A loop phenylalanine stands out in the otherwise mostly helical binding site of this target, an Rrf2 family transcriptional regulator. Its partner here is a 64-residue minibinder made of two helices joined by a loop.

Target sequence: MSNSSRFVVATHVLTNLAVRSDERLSSDRLAWSVNTNPVVIRQLLCSLREADLVDSKRGPTGGFTLAHEPDAITLRDIYEAVEDAEPFCFHTNEPNDECTVGEHIQPVLGELLEPAIQAMLDELDSVTVADVHAEIVETADGDPLEA

Starting binder: SPEYEEEVRRLAREYVRRFIRLLAEYDNYLSPEGRRAFDEAWRDFLAALREAIAERARRRAEAS

Folding the sequences together gives this model.
Amino acid sequence: MSNSSRFVVATHVLTNLAVRSDERLSSDRLAWSVNTNPVVIRQLLCSLREADLVDSKRGPTGGFTLAHEPDAITLRDIYEAVEDAEPFCFHTNEPNDECTVGEHIQPVLGELLEPAIQAMLDELDSVTVADVHAEIVETADGDPLEA
Amino acid sequence: SPEYEEEVRRLAREYVRRFIRLLAEYDNYLSPEGRRAFDEAWRDFLAALREAIAERARRRAEAS
């Protein structure tokens, strides 16, 4: 199973908040920016707020901001906030089955995958929202950011 | 083994760097093109891990 869609969207959401740190962004604005259904964005923002990665304010001037500086939020923080399952999660033949790494992987393979899981989490912990933003800016050289 | 753990860490670092580059490259992360690129990066990482596991097994058999 790929974890990438929730994690990718959540990372993009936080990067957008970092770019526009002087304003609160609505869930509709964020959904537009990441081209995703606003219901999905609101669910992700709920998870991110529960993990203390975003703050929210209600009302006409409300919206979302980062809860911490961009260089204090790691990709591991985002991953753990929005992913409930192990990275090597497999589905059984039954829909809605719980993800259990060891049940459908040989026990020896599970033991060998644990170092890979930890290595991935460690690498994610070394990369911040600020780092992702810097990479996006460098890749977009020559083209101004959208207003 | 130290060799296996070092290789796995190298593969993980490579995947994370590729993931970051894909974030920068695809404005529309959920477009068909974007989804395929992210899925391919994940699948490539898993394939590399399986090869590292197989190589570890071969080296252990040769050492015994």
């Amino acid at each position: 199973m790929s974890n990438s869609s929730r994690f990718v969207v959540a990372t993009h959401v936080l990067t957008n908040l970092a770019v526009r740190s002087d304003e609160r962004l609505s869930s509709d604005r964020l959904a537009w920016s990441v081209n995703t259904n606003p219901v999905v964005i609101r669910q992700l923002l709920c998870s991110l707020r529960e993990a203390d990665l975003v703050d929210s304010k209600r009302g006409p001037t409300g919206g979302f901001t980062l809860a911490h500086e961009p260089d204090a939020i790691t990709l591991r923080d985002i991953y753990e906030a929005v992913e409930d399952a192990e990275p090597f999660c497999f589905h059984t033949n039954e829909p809605n089955d719980e993800c259990t790494v060891g049940e459908h992987i040989q026990p020896v393979l599970g033991e060998l995958l644990e170092p890979a899981i930890q290595a991935m989490l460690d690498e994610l912990d070394s990369v911040t929202v600020a780092d992702v933003h810097a990479e996006i800016v460098e890749t977009a050289d020559g083209d101004p950011l959208e207003a | 083994s130290p060799e296996y753990e070092e290789e796995v860490r190298r593969l993980a670092r490579e995947y994370v760097r590729r993931f970051i580059r894909l974030l920068a490259e695809y404005d529309n992360y959920l477009s068909p093109e974007g989804r395929r690129a992210f899925d391919e990066a994940w699948r490539d990482f898993l394939a590399a891990l399986r090869e590292a596991i197989a190589e570890r097994a071969r080296r252990r058999a040769e050492a015994s």

All structures and effects on binding below come from computer prediction, not from experiment. Each mutant is built on the running best, initially the starting binder, and compared with it. Target residues are labelled as such; all others are the binder's.

The first mutant, A24->G, removes a methyl group in helix 1 that rests against target E135, I136 and T139. Predicted affinity is essentially unchanged. Glycine only grazes target I136, suggesting that the methyl contributes little. A24 stays.

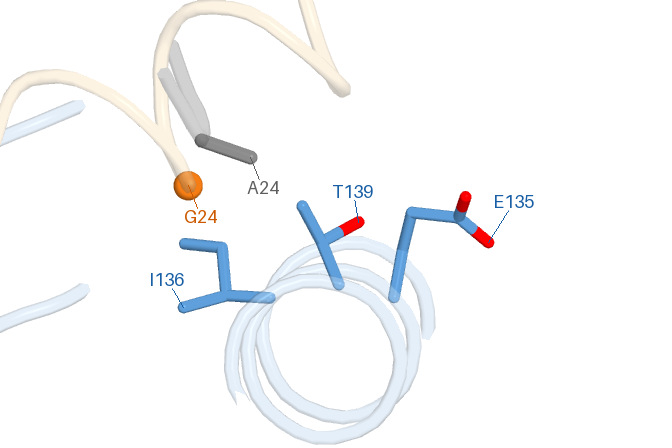
A24->G beside target E135, I136 and T139, with the old side chain gray, the new orange and target residues blue. Here and below, any dashes link polar atoms that lie close in one sampled model; the text goes by what most predictions agree on, which may be fewer bonds.

F38->I/R56->E alters helix 2, where F38 touches target V8 and R56 lies against target L112. Predicted affinity is higher, and both substitutions are carried forward. The new residues keep the same partners, while R35 gains a hydrogen bond to target T36 and loop contacts shift. The smaller isoleucine may let the binder settle differently, but neither substitution can be credited alone.

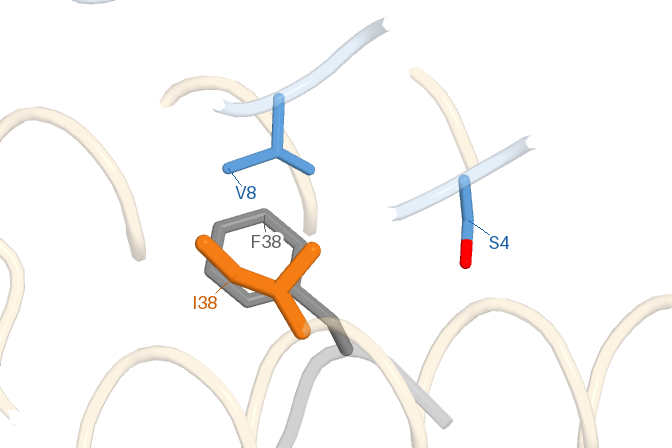
F38->I with target S4 and V8.

E56->H replaces the new glutamate beside target L112. The predicted effect is negative. Histidine still touches that leucine, but distant contacts disappear, including F19 with target L75. The local contacts do not explain the decline.

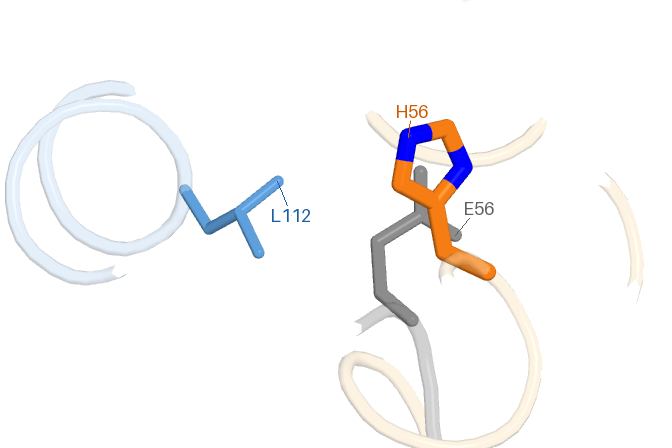
E56->H next to target L112.

In Y15->V/D39->E, the original tyrosine meets target M120 and the aspartate hydrogen-bonds to target S4. Predicted affinity is far lower. The mutant cannot be placed reliably on the target, so its contacts are unknown. Losing the ring could leave a cavity, and lengthening the acid could spoil its hydrogen bond.

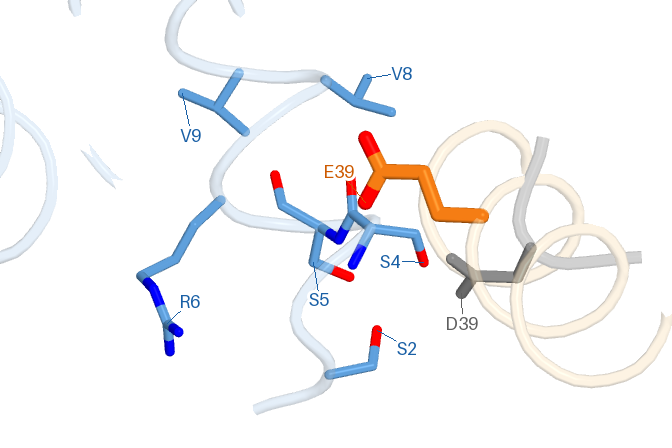
D39->E near target S4, S5 and R6, with the mutant laid onto the earlier design's pose.

I20->R/L23->F/A24->I enlarges neighbors in helix 1: I20 touches target V127 and E135, L23 target T11 and H12, and A24 target E135, I136 and T139. The result is lower predicted affinity. R20 forms a salt bridge with target E135 and F23 reaches more nonpolar surface, while I24 loses target I136. The combined bulk may fit poorly despite the added contacts.

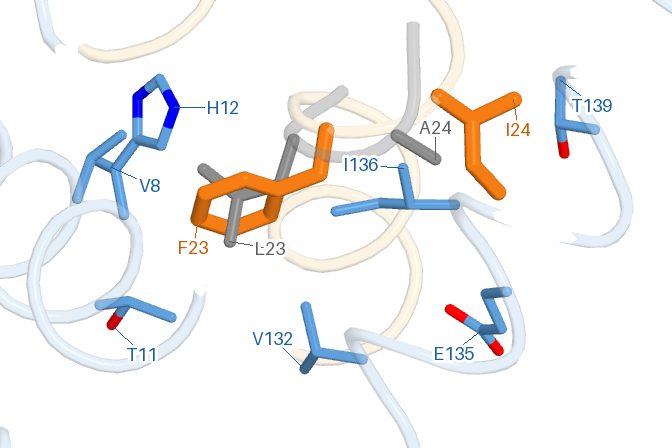
L23->F/A24->I among target V8, T11, H12, V132, E135, I136 and T139.

F19->K/L46->V changes a ring nestled among target F7, V8, T11 and L75, and a leucine against target F88, the loop phenylalanine. Together they have a negative predicted effect. K19 retains target F7 and V8, and V46 switches to target F90. Placing a charge in a largely nonpolar pocket is a plausible cost, though not an isolated one.

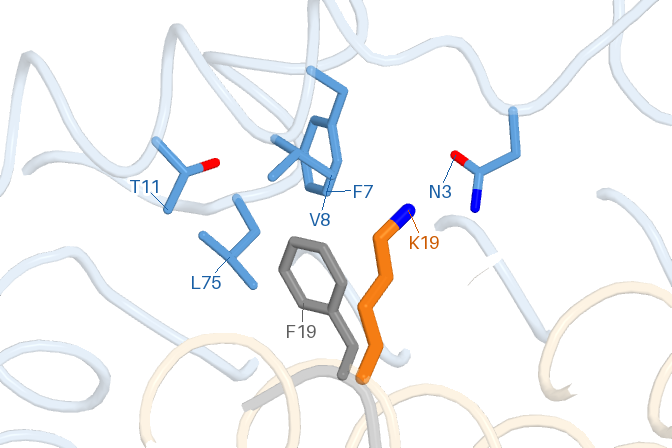
F19->K with target F7, V8, T11 and L75.

Y29->W/W42->F exchanges aromatics: Y29 in the loop brushes target W32 and S33, while W42 contacts target S4 and F88. Predicted affinity comes out lower. W29 reaches target V8 and hydrogen-bonds to target H12, while F42 keeps only target F88. L30 also loses target V8, so the larger loop ring may displace other contacts.

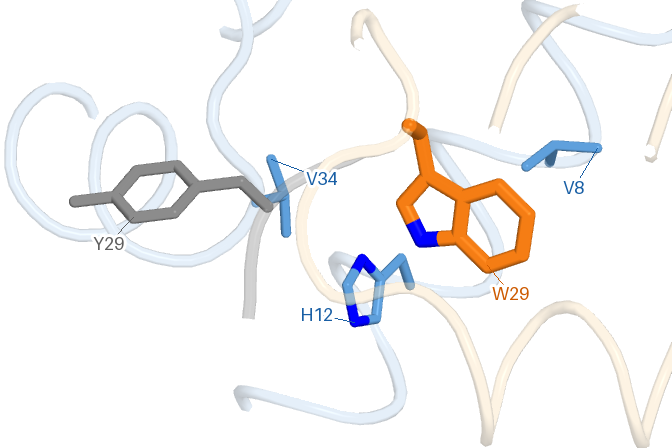
Y29->W near target V8, H12 and V34, with the old binder laid onto the new pose.

Next comes L30->Q/S31->Y/L46->W. L30 lies against target V8, V9 and V34 and bonds through its backbone to target N35; S31 has no steady partner, and L46 meets target F88. The predicted effect is negative. W46 adds target L113, but Y31 stays unengaged and Q30 merely skims target N35. Polar glutamine probably suits the valine patch less than leucine does.

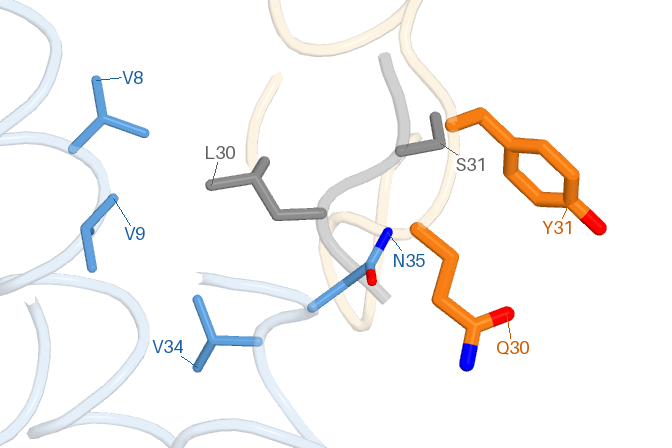
L30->Q/S31->Y with target V8, V9, V34 and N35.

A24->Y/R35->H replaces the alanine facing target E135, I136 and T139, and an arginine hydrogen-bonded to target T36 and the backbone of target V34 and N35. This mutant has lower predicted affinity. Y24 meets target V132 and E135, and H35 only brushes target S5. Crowding by tyrosine may shift helix 1, since Y4, Y15 and F19 all lose contacts.

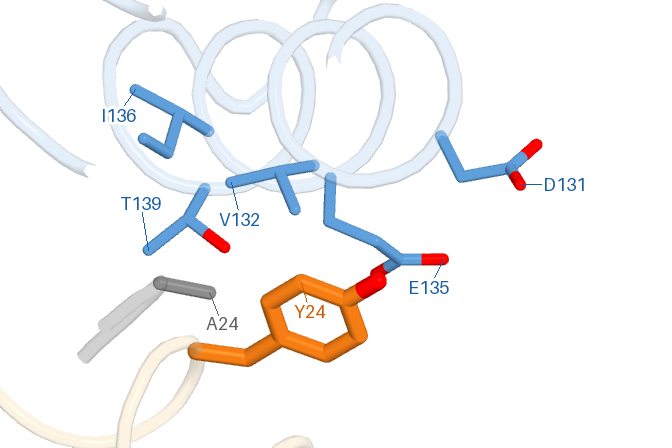
A24->Y among target V132, E135, I136 and T139.

V16->K puts a charge where valine touches target E123 and L124. Predicted affinity is lower. Lysine makes a salt bridge with target E123 and trades target L124 for target V127. The ion pair apparently fails to repay the cost of stripping water from lysine and losing valine's compact fit.

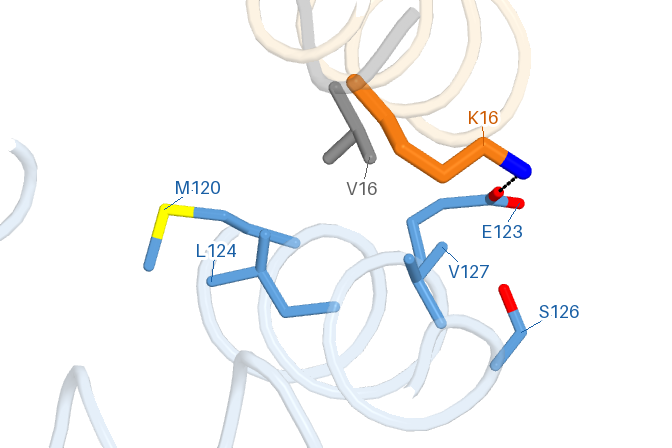
V16->K with target M120, E123, L124 and V127.

R35->T shortens the helix 2 side chain that hydrogen-bonds to target V34, N35 and T36. The predicted effect is large and positive, making this the running best. T35 has no steady target contact, but N28 now lies against target H12 and T15 and bonds to that histidine's backbone. The benefit seems indirect, perhaps arising from a repositioned binder loop.

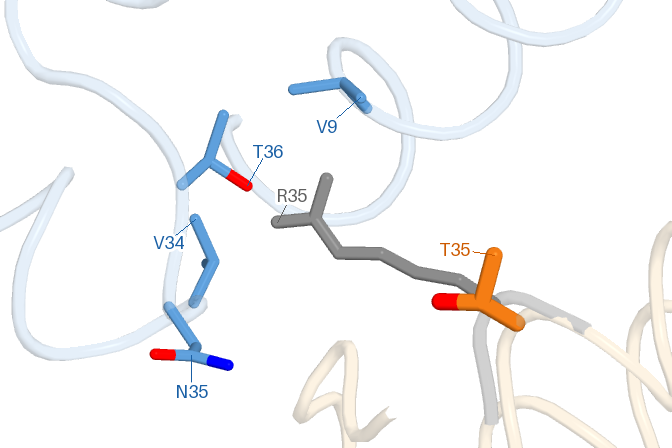
R35->T beside target V9, V34, N35 and T36.

T35->R/A57->L restores arginine in place of the unengaged threonine and enlarges an alanine that grazes target L112. Predicted affinity is much lower. L57 contacts target V108 and L112, and R35 bonds to target T36, but N28 loses its bond to target H12, and A12 and Y15 leave target M120. Reversing the previous gain probably contributes, and leucine may too.

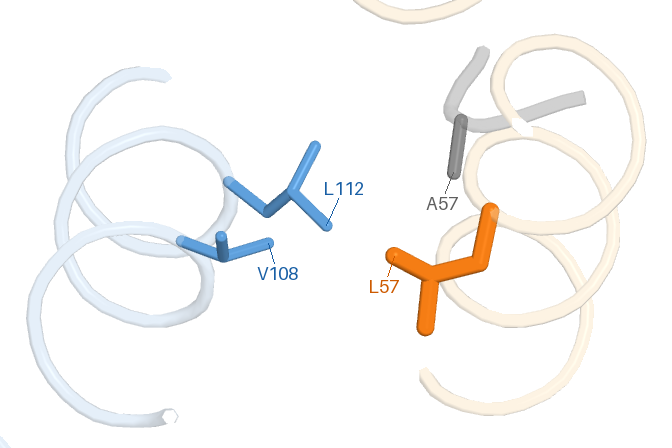
A57->L with target V108 and L112.

In Y4->I/R9->T/A57->F, the original tyrosine rests on target L112 and P115 and hydrogen-bonds to that leucine's backbone; R9 and A57 lightly touch target A119 and L112, respectively. The predicted effect is strongly negative. I4 makes no steady contact, T9 remains peripheral and F57 reaches target L109. Loss of the tyrosine anchor and bulk at position 57 are both plausible causes.

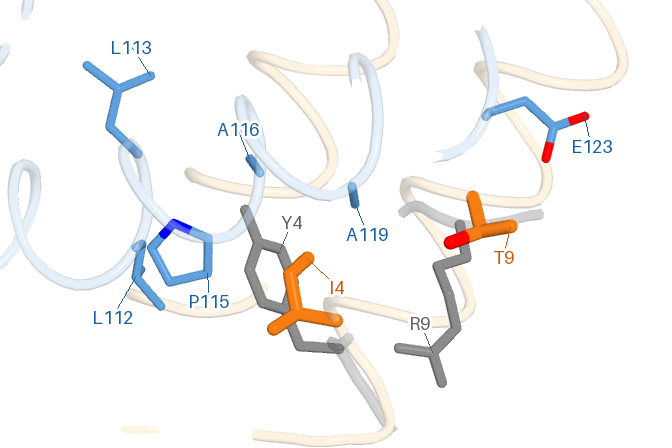
Y4->I/R9->T along target L112, P115, A119 and E123.

D27->P/I38->F changes a loop aspartate that skims target I136 and the isoleucine against target V8. Predicted affinity is lower. F38 keeps that partner, P27 sits against target I136, and the backbones of Y26 and P27 bond to target H12, which N28 abandons. Either the rearranged loop or the larger ring could be responsible.

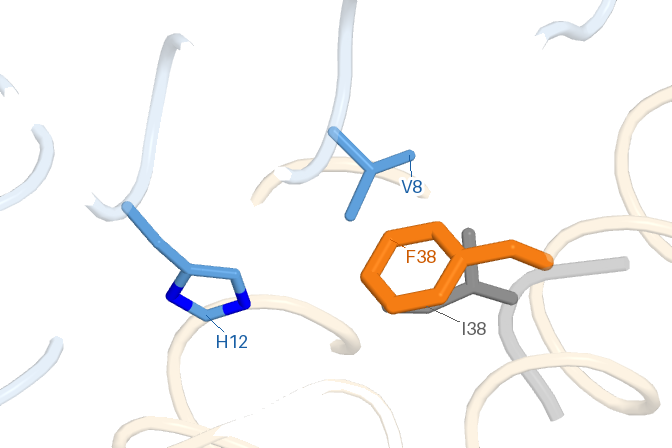
I38->F with target V8 and H12.

D27->P/T35->R/F45->Y changes the same aspartate, the unengaged threonine and a phenylalanine touching target F88 and M120. Predicted affinity is higher, and all three substitutions enter the running best. P27 meets target I136 and L145, R35 bonds to the backbone of target V34, and Y45 keeps target M120. The backbones of Y26 and P27 bond to target H12 and N16, respectively, and N28 switches to target R29. Proline may stiffen the loop in a shape that accommodates arginine, though no single contribution is isolated.

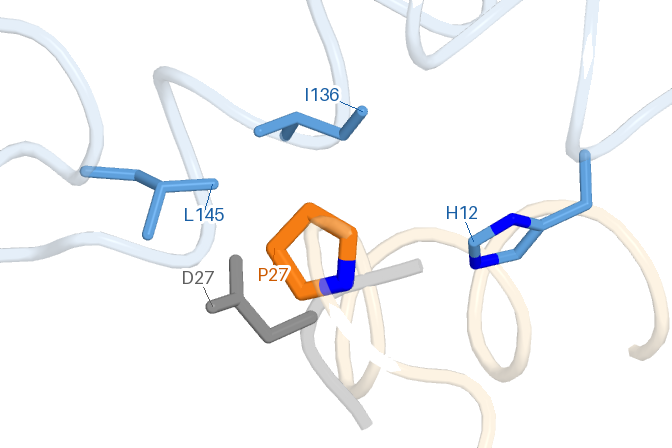
D27->P beside target H12, I136 and L145.

L23->S/L30->V/R60->K shortens L23, which touches target T11 and H12; L30, which meets target H12 and shares a backbone hydrogen bond with target S33; and R60, salt-bridged to target E111. A large negative effect is predicted. K60 preserves the bridge, but S23 scarcely reaches target H12, V30 moves to target N35 and T36, and Y26 and P27 lose their earlier hydrogen bonds. The leucines probably help seat the loop around the target histidine.

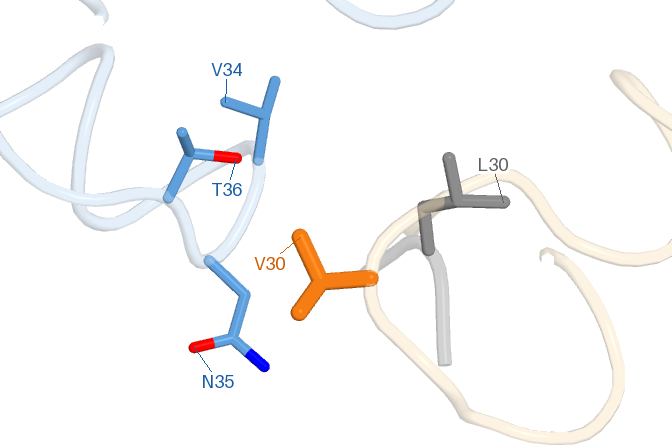
L30->V near target V34, N35 and T36, with the old binder laid onto the new pose.

The overall best carries D27->P/F38->I/F45->Y/R56->E, with position 35 back at arginine. Its predicted affinity is far higher than the starting binder's, and its interface is modelled with confidence.

Final binder: SPEYEEEVRRLAREYVRRFIRLLAEYPNYLSPEGRRAIDEAWRDYLAALREAIAEEARRRAEAS

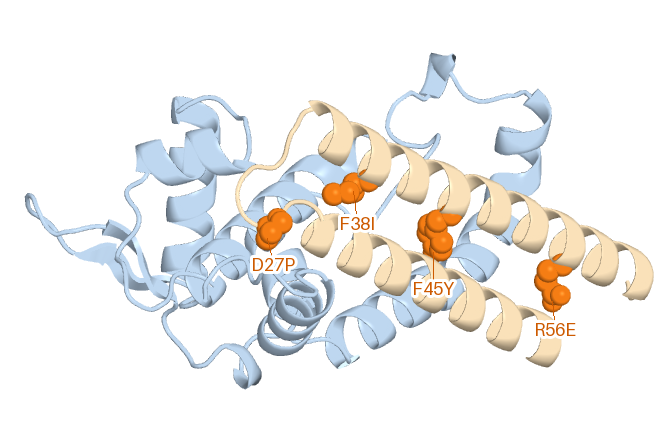
The final complex, with the target pale blue, the binder pale orange and side chains that differ from the start as orange spheres.

Against this target, the predictions favor a largely nonpolar face. Aromatics suit Y4 against target L112 and P115, Y15 against target M120, F19 in the pocket around target F7, and W42 against target F88. Aliphatic side chains suit V16, I20 and I38, with L23 and L30 flanking target H12. The loop fares best with P27 and backbone hydrogen bonds to target H12, N16 and S33, in the company of R35 and Y45. Position 56 prefers glutamate to histidine, while the choice at 35 depends on context. Most of these preferences are inferred from grouped substitutions.

The predictions argue against lysine at 16 or 19, polar replacements for those two leucines, and bulk at 24 or 57. An added salt bridge or hydrogen bond does not by itself bring higher predicted affinity.